# Interface substitutions in a nanobody designed against a Mesorhizobium Aha1 family protein

The target was an Activator of Hsp90 ATPase 1 (Aha1) family protein from Mesorhizobium, possibly a single domain of it.

Target sequence: MSESAAPITKTVVIGAEPAKVWRILTTPEMIPQWMSDEELTVSLQGQAGGAIVMRGLLHGMPFENHGTIRTFEPGMSFAYSYWSTLSASRLADVPENHTVVSFDLAPADGGTLLTLTLSDFAEPAIRPHADLYWGPTLQILKAVCERA

Starting nanobody (VHH) sequence: QVQLVETGGGLVQPGGSLRLSCTASGFTLSDYDMRWVRQAPGKGLEWLSGIRGRSGVITYADSVKGRFTISRDNAKNTLYLQMNSLQPDDTAVYFCAALDSGMPFIQHPDPGYFYWGQGTQVTVSS

Here is the predicted structure of the unmutated complex.
């Protein structure tokens, strides 16, 4: 129970400077390039307390992930909490059911150390889904940063 | 109904190779982001490799880059993992998993968004 609710931390070293990694992480038009193969649109009010909304299609059916930016420190830290309309049948849209995604950037030899932290899983079963999603997704983010 | 079945595990000597297969039924494999994951004795889950459903973009964990190759045959609805240069530390139960490719992050654990196989044992020992 407590181990299955614990935060997940993942790191990746990206061969691009922190300013470039920041731009790719936080520019709404860039996020779909690494986050999803399917249609995805993102709106983001880049400040603590600002809204963040991701809209897409799941096999032709619309969904929306929406939430609130918790941290927005250019070049250093970006975090948000969110809830998905796909969870509506099981989880009410209330703060205790939001999942937190946090990115921290630090300079590293020839690039950027990116640390992803995932936390506040409303149910234990969410944690392995998050773990499996973000493993490959961070490698794609790295590749986009290193090419663009 | 929906099912993922892994095959191809077994006992192999260090330096050896194995090819794992994962056959999907009840859904179209290319609609899903597919991945290989393992669990060594007494350890947590370790993501190894993935292939995105529609784009086919392939990723690897650093621990297996250059030794493992993920591929799929959409006509057979089957995912593969070719594992070369196996070492005792590769001993684990290997699972395939499917995440719905339309989701940047799945909060909901309901069937239809996320599937696991039952796993296949790989043992590397002399």
């Amino acid at each position: 129970m407590s181990e299955s609710a614990a935060p997940i931390t993942k790191t990746v070293v990206i061969g691009a400077e922190p300013a470039k990694v920041w731009r790719i992480l936080t520019t709404p038009e860039m996020i779909p390039q690494w986050m999803s193969d399917e249609e995805l649109t993102v709106s983001l009010q880049g400040q603590a307390g600002g809204a963040i909304v991701m809209r897409g299609l799941l096999h032709g059916m619309p969904f929306e992930n929406h939430g609130t930016i918790r941290t927005f420190e250019p070049g250093m830290s970006f975090a948000y909490s969110y809830w998905s309309t796909l969870s509506a049948s099981r989880l009410a849209d209330v703060p205790e059911n939001h999942t937190v995604v946090s990115f921290d950037l630090a300079p590293a030899d020839g690039g950027t150390l990116l640390t992803l932290t995932l936390s506040d899983f409303a149910e234990p079963a969410i944690r392995p889904h998050a773990d499996l999603y973000w493993g490959p997704t961070l490698q794609i983010l790295k590749a986009v940063c290193e090419r663009a | 109904q929906v099912q993922l079945v892994e095959t191809g595990g077994g006992l192999v000597q260090p330096g050896g190779s194995l090819r794992l297969s994962c056959t999907a039924s009840g859904f179209t494999l290319s609609d899903y982001d597919m991945r290989w994951v393992r669990q060594a004795p007494g350890k947590g889950l370790e993501w190894l490799s993935g292939i995105r459903g529609r784009s086919g973009v392939i990723t690897y964990a650093d621990s297996v880059k250059g030794r493992f190759t993920i591929s799929r045959d959409n006509a057979k609805n089957t995912l593969y993992l070719q594992m070369n240069s196996l070492q005792p530390d590769d001993t684990a139960v290997y699972f395939c998993a499917a995440l719905d490719s339309g989701m940047p992050f799945i909060q909901h654990p309901d069937p239809g968004y996320f599937y696991w196989g039952q796993g296949t044992q790989v043992t590397v020992s002399s």

The site on the target comprised an acidic loop bearing D37 and E38, strand residues including L58, F63 and Y82, the segment from L86 to L91, and a helical stretch from A125 to K142. Numbering is sequential along each chain and follows no antibody scheme. Below, target residues are labelled as such, and all others belong to the nanobody. All structures and binding outcomes were computed, and none was measured.

## CDR2 at the acidic loop and the CDR3 surface

The first variant introduced R54K into CDR2 of the starting design, where R54 lay against target E38 and formed a salt bridge with it. Predicted binding was unchanged, and the starting design remained the running best. The lysine still rested on target E38 but made no salt bridge, suggesting that this ion pair contributed little.

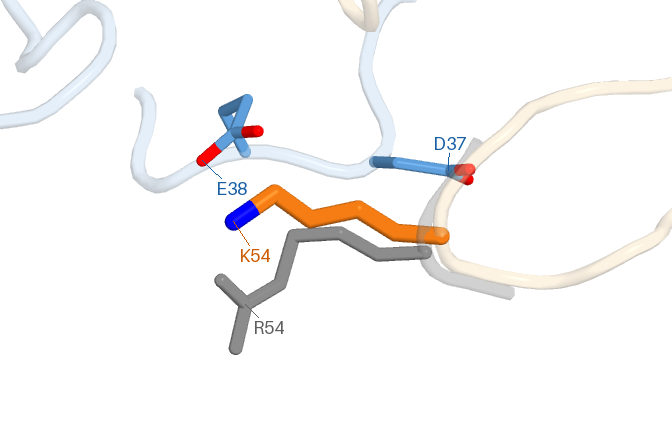
R54K beside target D37 and E38, with the old side chain in gray, the new one in orange and target residues in blue. Throughout, dashed lines are the polar contacts of just the one model drawn; some don't hold up in repeat predictions, and the text doesn't count them.

D100L + H108V altered CDR3, where D100 hydrogen-bonded to target H59 and H108 contacted target L86 and S87. Predicted binding was stronger, and this variant became the running best. L100 lay against target H59, while V108 met target R90, L91 and I126. Nearby, I106 gained contact with target Y133, and D110 lost its salt bridge to target R90. More nonpolar packing may have outweighed the lost polar interactions, although neither substitution was examined alone.

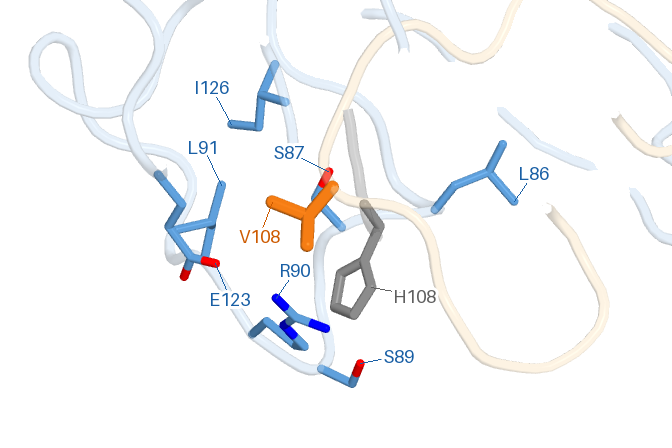
H108V among target L86, S87, R90, L91, E123 and I126.

R52D reversed the charge of a CDR2 arginine that formed a salt bridge with target D37, hydrogen-bonded to the backbone of target W34 and touched target I140. The substitution was predicted to be tolerated but was not carried forward. D52 kept none of these interactions and placed a negative charge near target D37. The contacts do not explain why this carried no apparent cost.

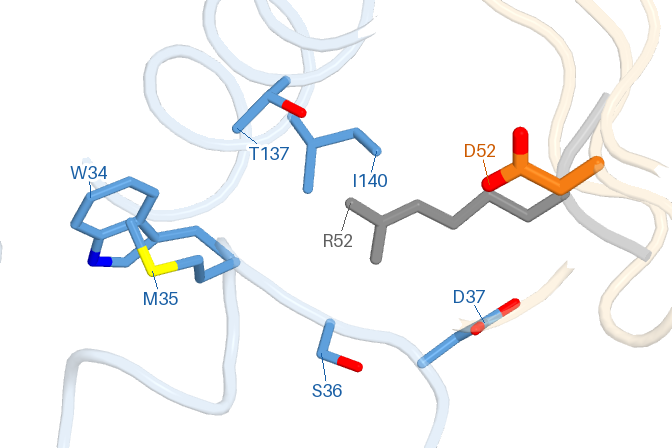
R52D with target W34, D37 and I140.

In S55F + S101T, the first serine had made both backbone and side-chain hydrogen bonds to target D37, whereas the second had only grazed target E38, L58 and H59. The variant was predicted to bind far more weakly than the running best. T101 settled against target L58, but F55 scarcely reached target D37. The salt bridge from R52 to target D37 also disappeared, as did the hydrogen bond from R35 to the backbone of target L132. Loss of the S55 hydrogen bonds was a plausible cause, though the pair did not isolate it.

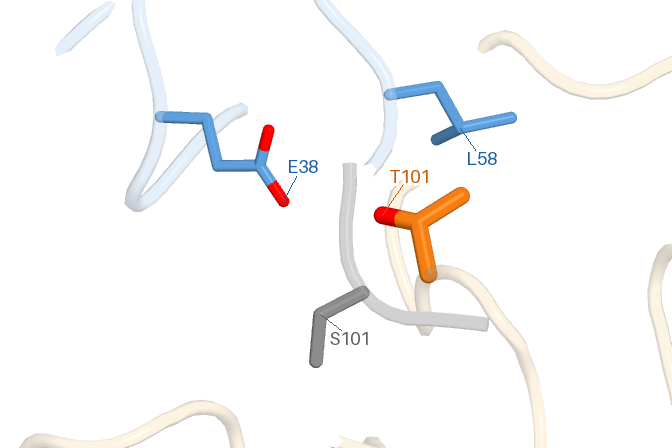
S101T beside target E38 and L58.

R54G + I106V shortened two side chains. In the running best, R54 only brushed target D37 and E38, while I106 contacted target Y133 and made a backbone hydrogen bond to target Y82. Predicted binding stayed about the same, and neither substitution was kept. G54 remained marginal to the interface, V106 lay against target S84 and L86, and F105 took up a backbone hydrogen bond to target Y82. CDR3 appeared to have exchanged one set of contacts for a comparable one.

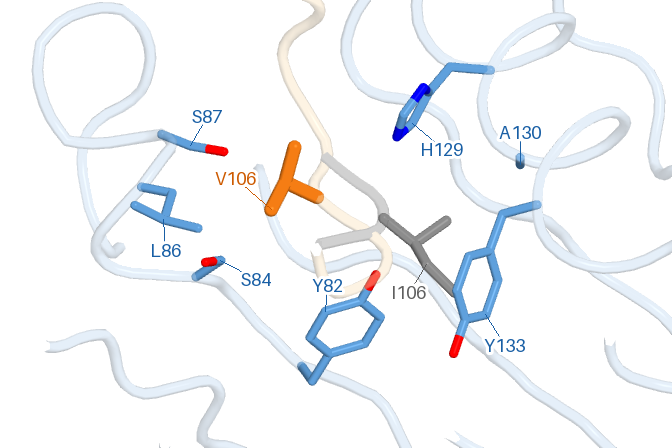
I106V with target Y82, S84, L86 and Y133.

R52W + Y113L replaced the arginine that engaged target W34, D37 and I140, together with a CDR3 tyrosine resting on target L58 and M61. The pair was predicted to be tolerated, leaving the running best in place. W52 lay across target S36, D37 and I140, whereas L113 had no persistent partner. Packing by the indole ring, along with a new backbone hydrogen bond from D31 to target H59, may have offset the losses.

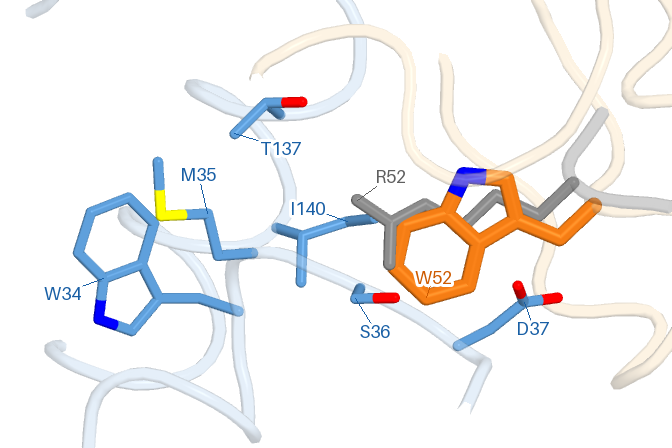
R52W with target W34, S36, D37 and I140.

S55F + F105W enlarged both the serine hydrogen-bonded to target D37 and a CDR3 phenylalanine in contact with target L58. Predicted binding was greatly reduced. The complex could not be modelled reliably, so no new contacts could be assigned. Because S55F also occurred in the earlier pair that fared poorly, it was the likelier cause, and the effect of F105W remained unresolved.

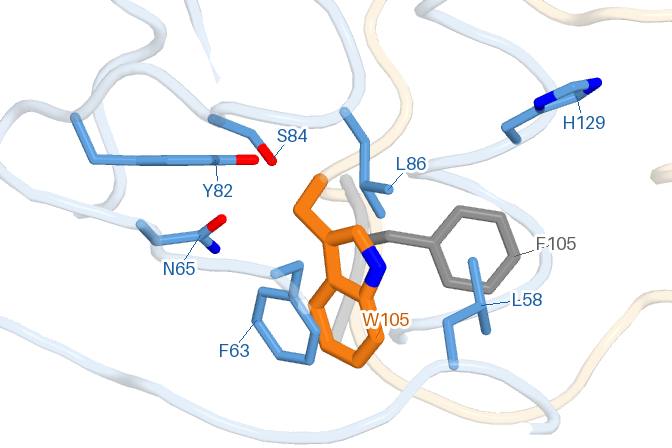
F105W with target L58, F63, N65, Y82 and L86.

S55P changed only the serine whose backbone and hydroxyl bonded to target D37. This single substitution was predicted to be severely damaging. P55 made no lasting contact with the target, although G53 gained a backbone hydrogen bond to target D37 and D110 recovered its salt bridge to target R90. Proline has neither an amide hydrogen nor a hydroxyl to offer a carboxylate, and its ring may also have distorted the loop.

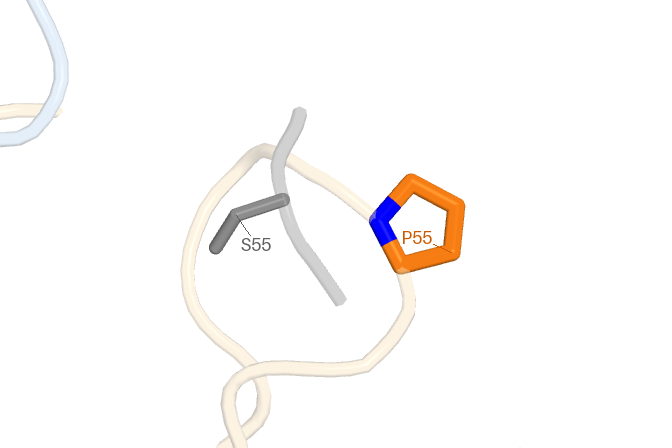
S55P, with the previous nanobody superimposed on the new pose.

## The strand face and the neighbouring acidic loop

Y113K put a charged side chain in place of the tyrosine lying on target L58 and M61. The variant was predicted to bind more weakly. K113 only skimmed target L58, and I106 lost contact with target Y133. Since leucine had been tolerated here alongside R52W, the penalty may have come more from placing a charge beside a nonpolar patch than from removing the ring.

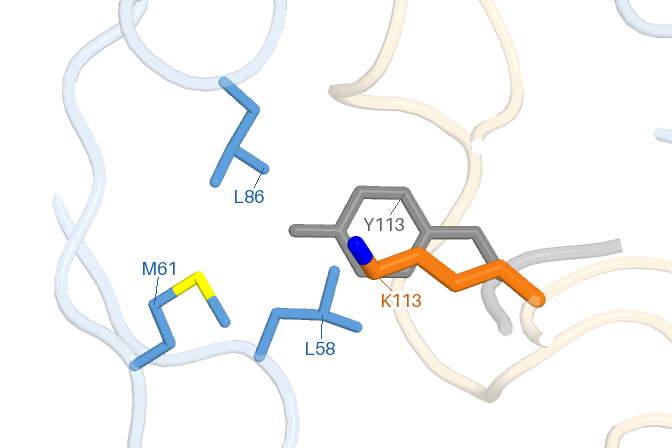
Y113K near target L58, M61 and L86.

S55R exchanged the serine bonded to target D37 for a long, positively charged residue. Predicted binding was much weaker, despite the acidity of that loop. R55 found no stable partner, and V57 came away from target I140. Together with the phenylalanine and proline variants, this suggested that the position required a small, precisely placed hydrogen-bond donor, for which opposite charge was no substitute.

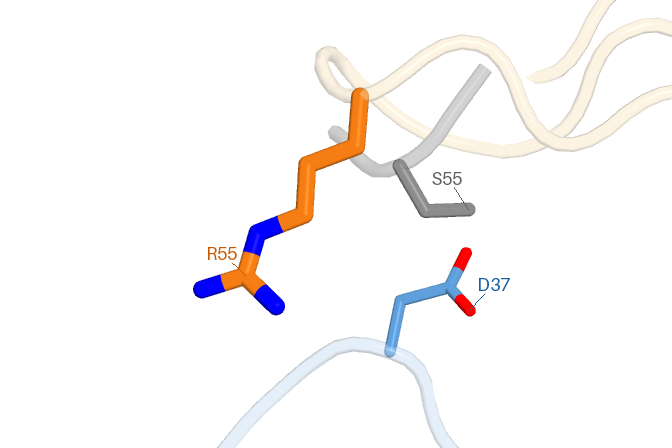
S55R with target D37.

F105K replaced the aromatic ring that touched target L58. The substitution was predicted to be damaging and was discarded. K105 lay against target F63 and L86, while I106 lost target Y133 and V108 lost target I126. The aliphatic part of lysine can pack against such residues, but its charged tip was probably ill suited to their hydrophobic surroundings.

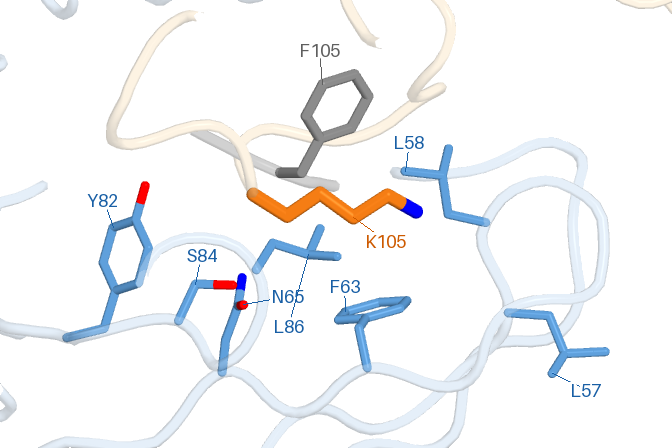
F105K among target L58, F63, N65, Y82 and L86.

R54K was then made in the background of D100L + H108V, where R54 had only glancing contact with target D37 and E38. Predicted binding was improved, and the variant became the running best. K54 touched the same residues just as lightly, so its own contacts did not explain the gain. Elsewhere, R52 hydrogen-bonded to the backbone of target M35, P104 made a backbone hydrogen bond to target N65, and F105 met target Y82, although I106 lost target Y133 and Q107 its bond to target S87. Because R54K had been neutral in the starting design, its effect appeared to depend on the rest of the interface.

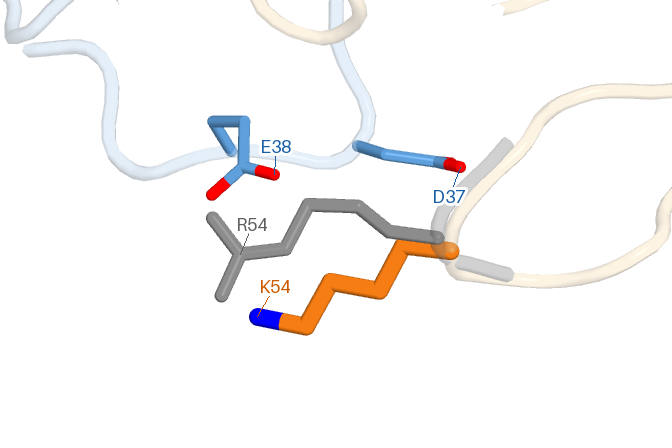
R54K beside target D37 and E38.

G53V added a branched side chain at a CDR2 position that had no consistent contact with the target. Predicted binding was essentially unchanged, and glycine was retained. V53 just reached target H59. R35 lost its hydrogen bond to the backbone of target L132 but gained contact with target P136, and framework D62 bonded to target Q139. These shifts may have roughly cancelled.

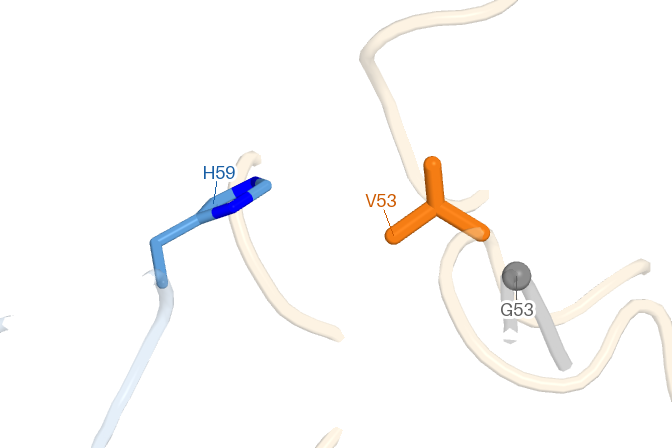
G53V near target H59.

## CDR3 between the helical stretch and the strands

P109F replaced a proline that sat loosely beside target R90, A125 and H129. The variant was predicted to bind more tightly and was carried forward as the running best. F109 packed against target A125, I126 and H129 and made backbone hydrogen bonds to target R90 and E123. Along the loop, P104 gained target W134 and F105 gained target M35. The larger ring probably covered helical surface that proline had left open, and releasing the proline constraint may have helped the backbone to bond.

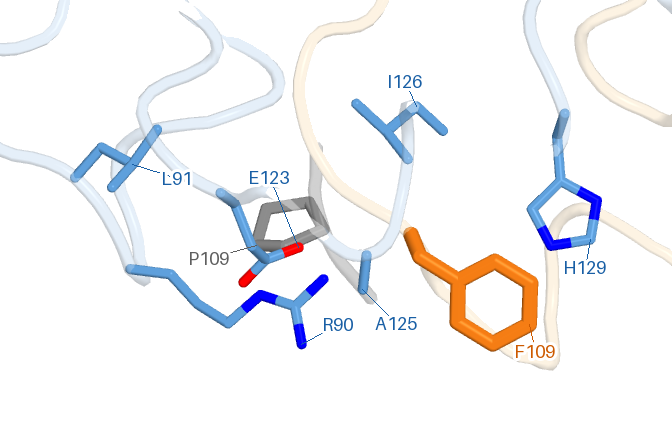
P109F with target R90, E123, A125, I126 and H129.

G102N placed an amide side chain on a glycine that lay in faint contact with target L132, Y133 and T137. Predicted binding was sharply reduced. N102 brushed target M35 through E38, L58 and Y133 without engaging any firmly, and I106 lost both its backbone hydrogen bond to target Y82 and its contact with target I126. The small size or backbone freedom of glycine may have been needed to seat CDR3.

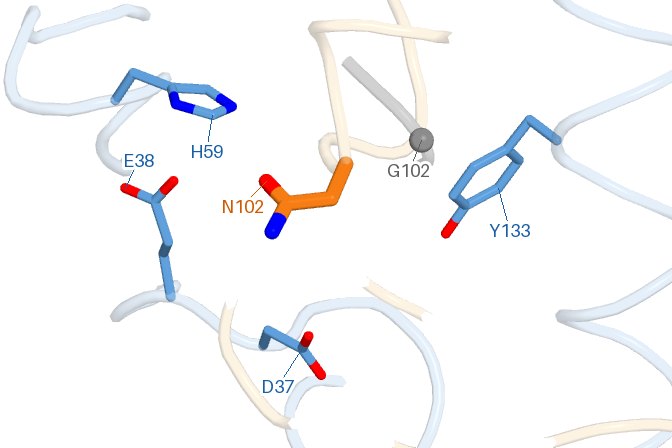
G102N with target D37, E38, H59 and Y133.

Q107F replaced a glutamine that hydrogen-bonded to the backbone of target Y82, S84 and N97 and to target S87 and T99, while lying against target Y82 through S84. Predicted binding was weaker than for the running best. F107 contacted target I126 instead, and the hydrogen-bond network was gone. A phenyl ring cannot reproduce the donor and acceptor groups of an amide, which probably accounted for the loss.

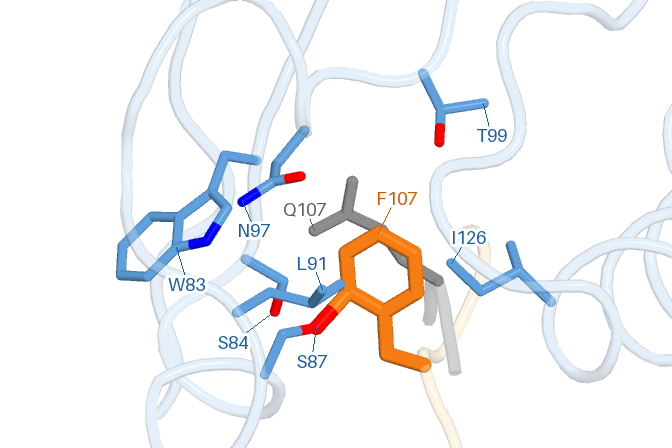
Q107F among target W83, S84, S87, N97, T99 and I126.

## The whole interface

The best design overall carried R54K + D100L + H108V + P109F. It was predicted to bind far more tightly than the starting nanobody, and its interface was modelled with confidence.

Final nanobody sequence: QVQLVETGGGLVQPGGSLRLSCTASGFTLSDYDMRWVRQAPGKGLEWLSGIRGKSGVITYADSVKGRFTISRDNAKNTLYLQMNSLQPDDTAVYFCAALLSGMPFIQVFDPGYFYWGQGTQVTVSS

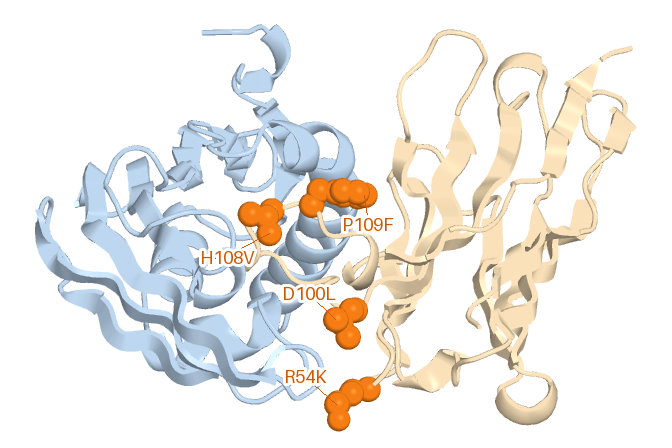
The final complex, with the target in pale blue, the nanobody in pale orange and the side chains that differ from the start as orange spheres.

The predictions favored a largely hydrophobic CDR3. F105 occupied a patch formed by target M35, L40, M54, L58 and F63, and F109 covered target A125, I126 and H129, while L100 and V108 were favored as a pair. L99, F114 and framework W47 and W116 also lined the helical stretch, although they were never varied.

Within this nonpolar surface, the predictions favored keeping specific polar groups: a small hydrogen-bond donor, serine, at position 55 facing target D37, and glutamine at 107 bonding to the target backbone. Glycine was preferred to asparagine at 102. Positions 52 to 54 were more permissive, with lysine at 54 advantageous only after CDR3 had changed. The changes to avoid, on these predictions, were bulky residues or proline at 55, added bulk at 102, an aromatic ring in place of the amide at 107, and lysine at 105 or 113, beside the hydrophobic surface around target L58.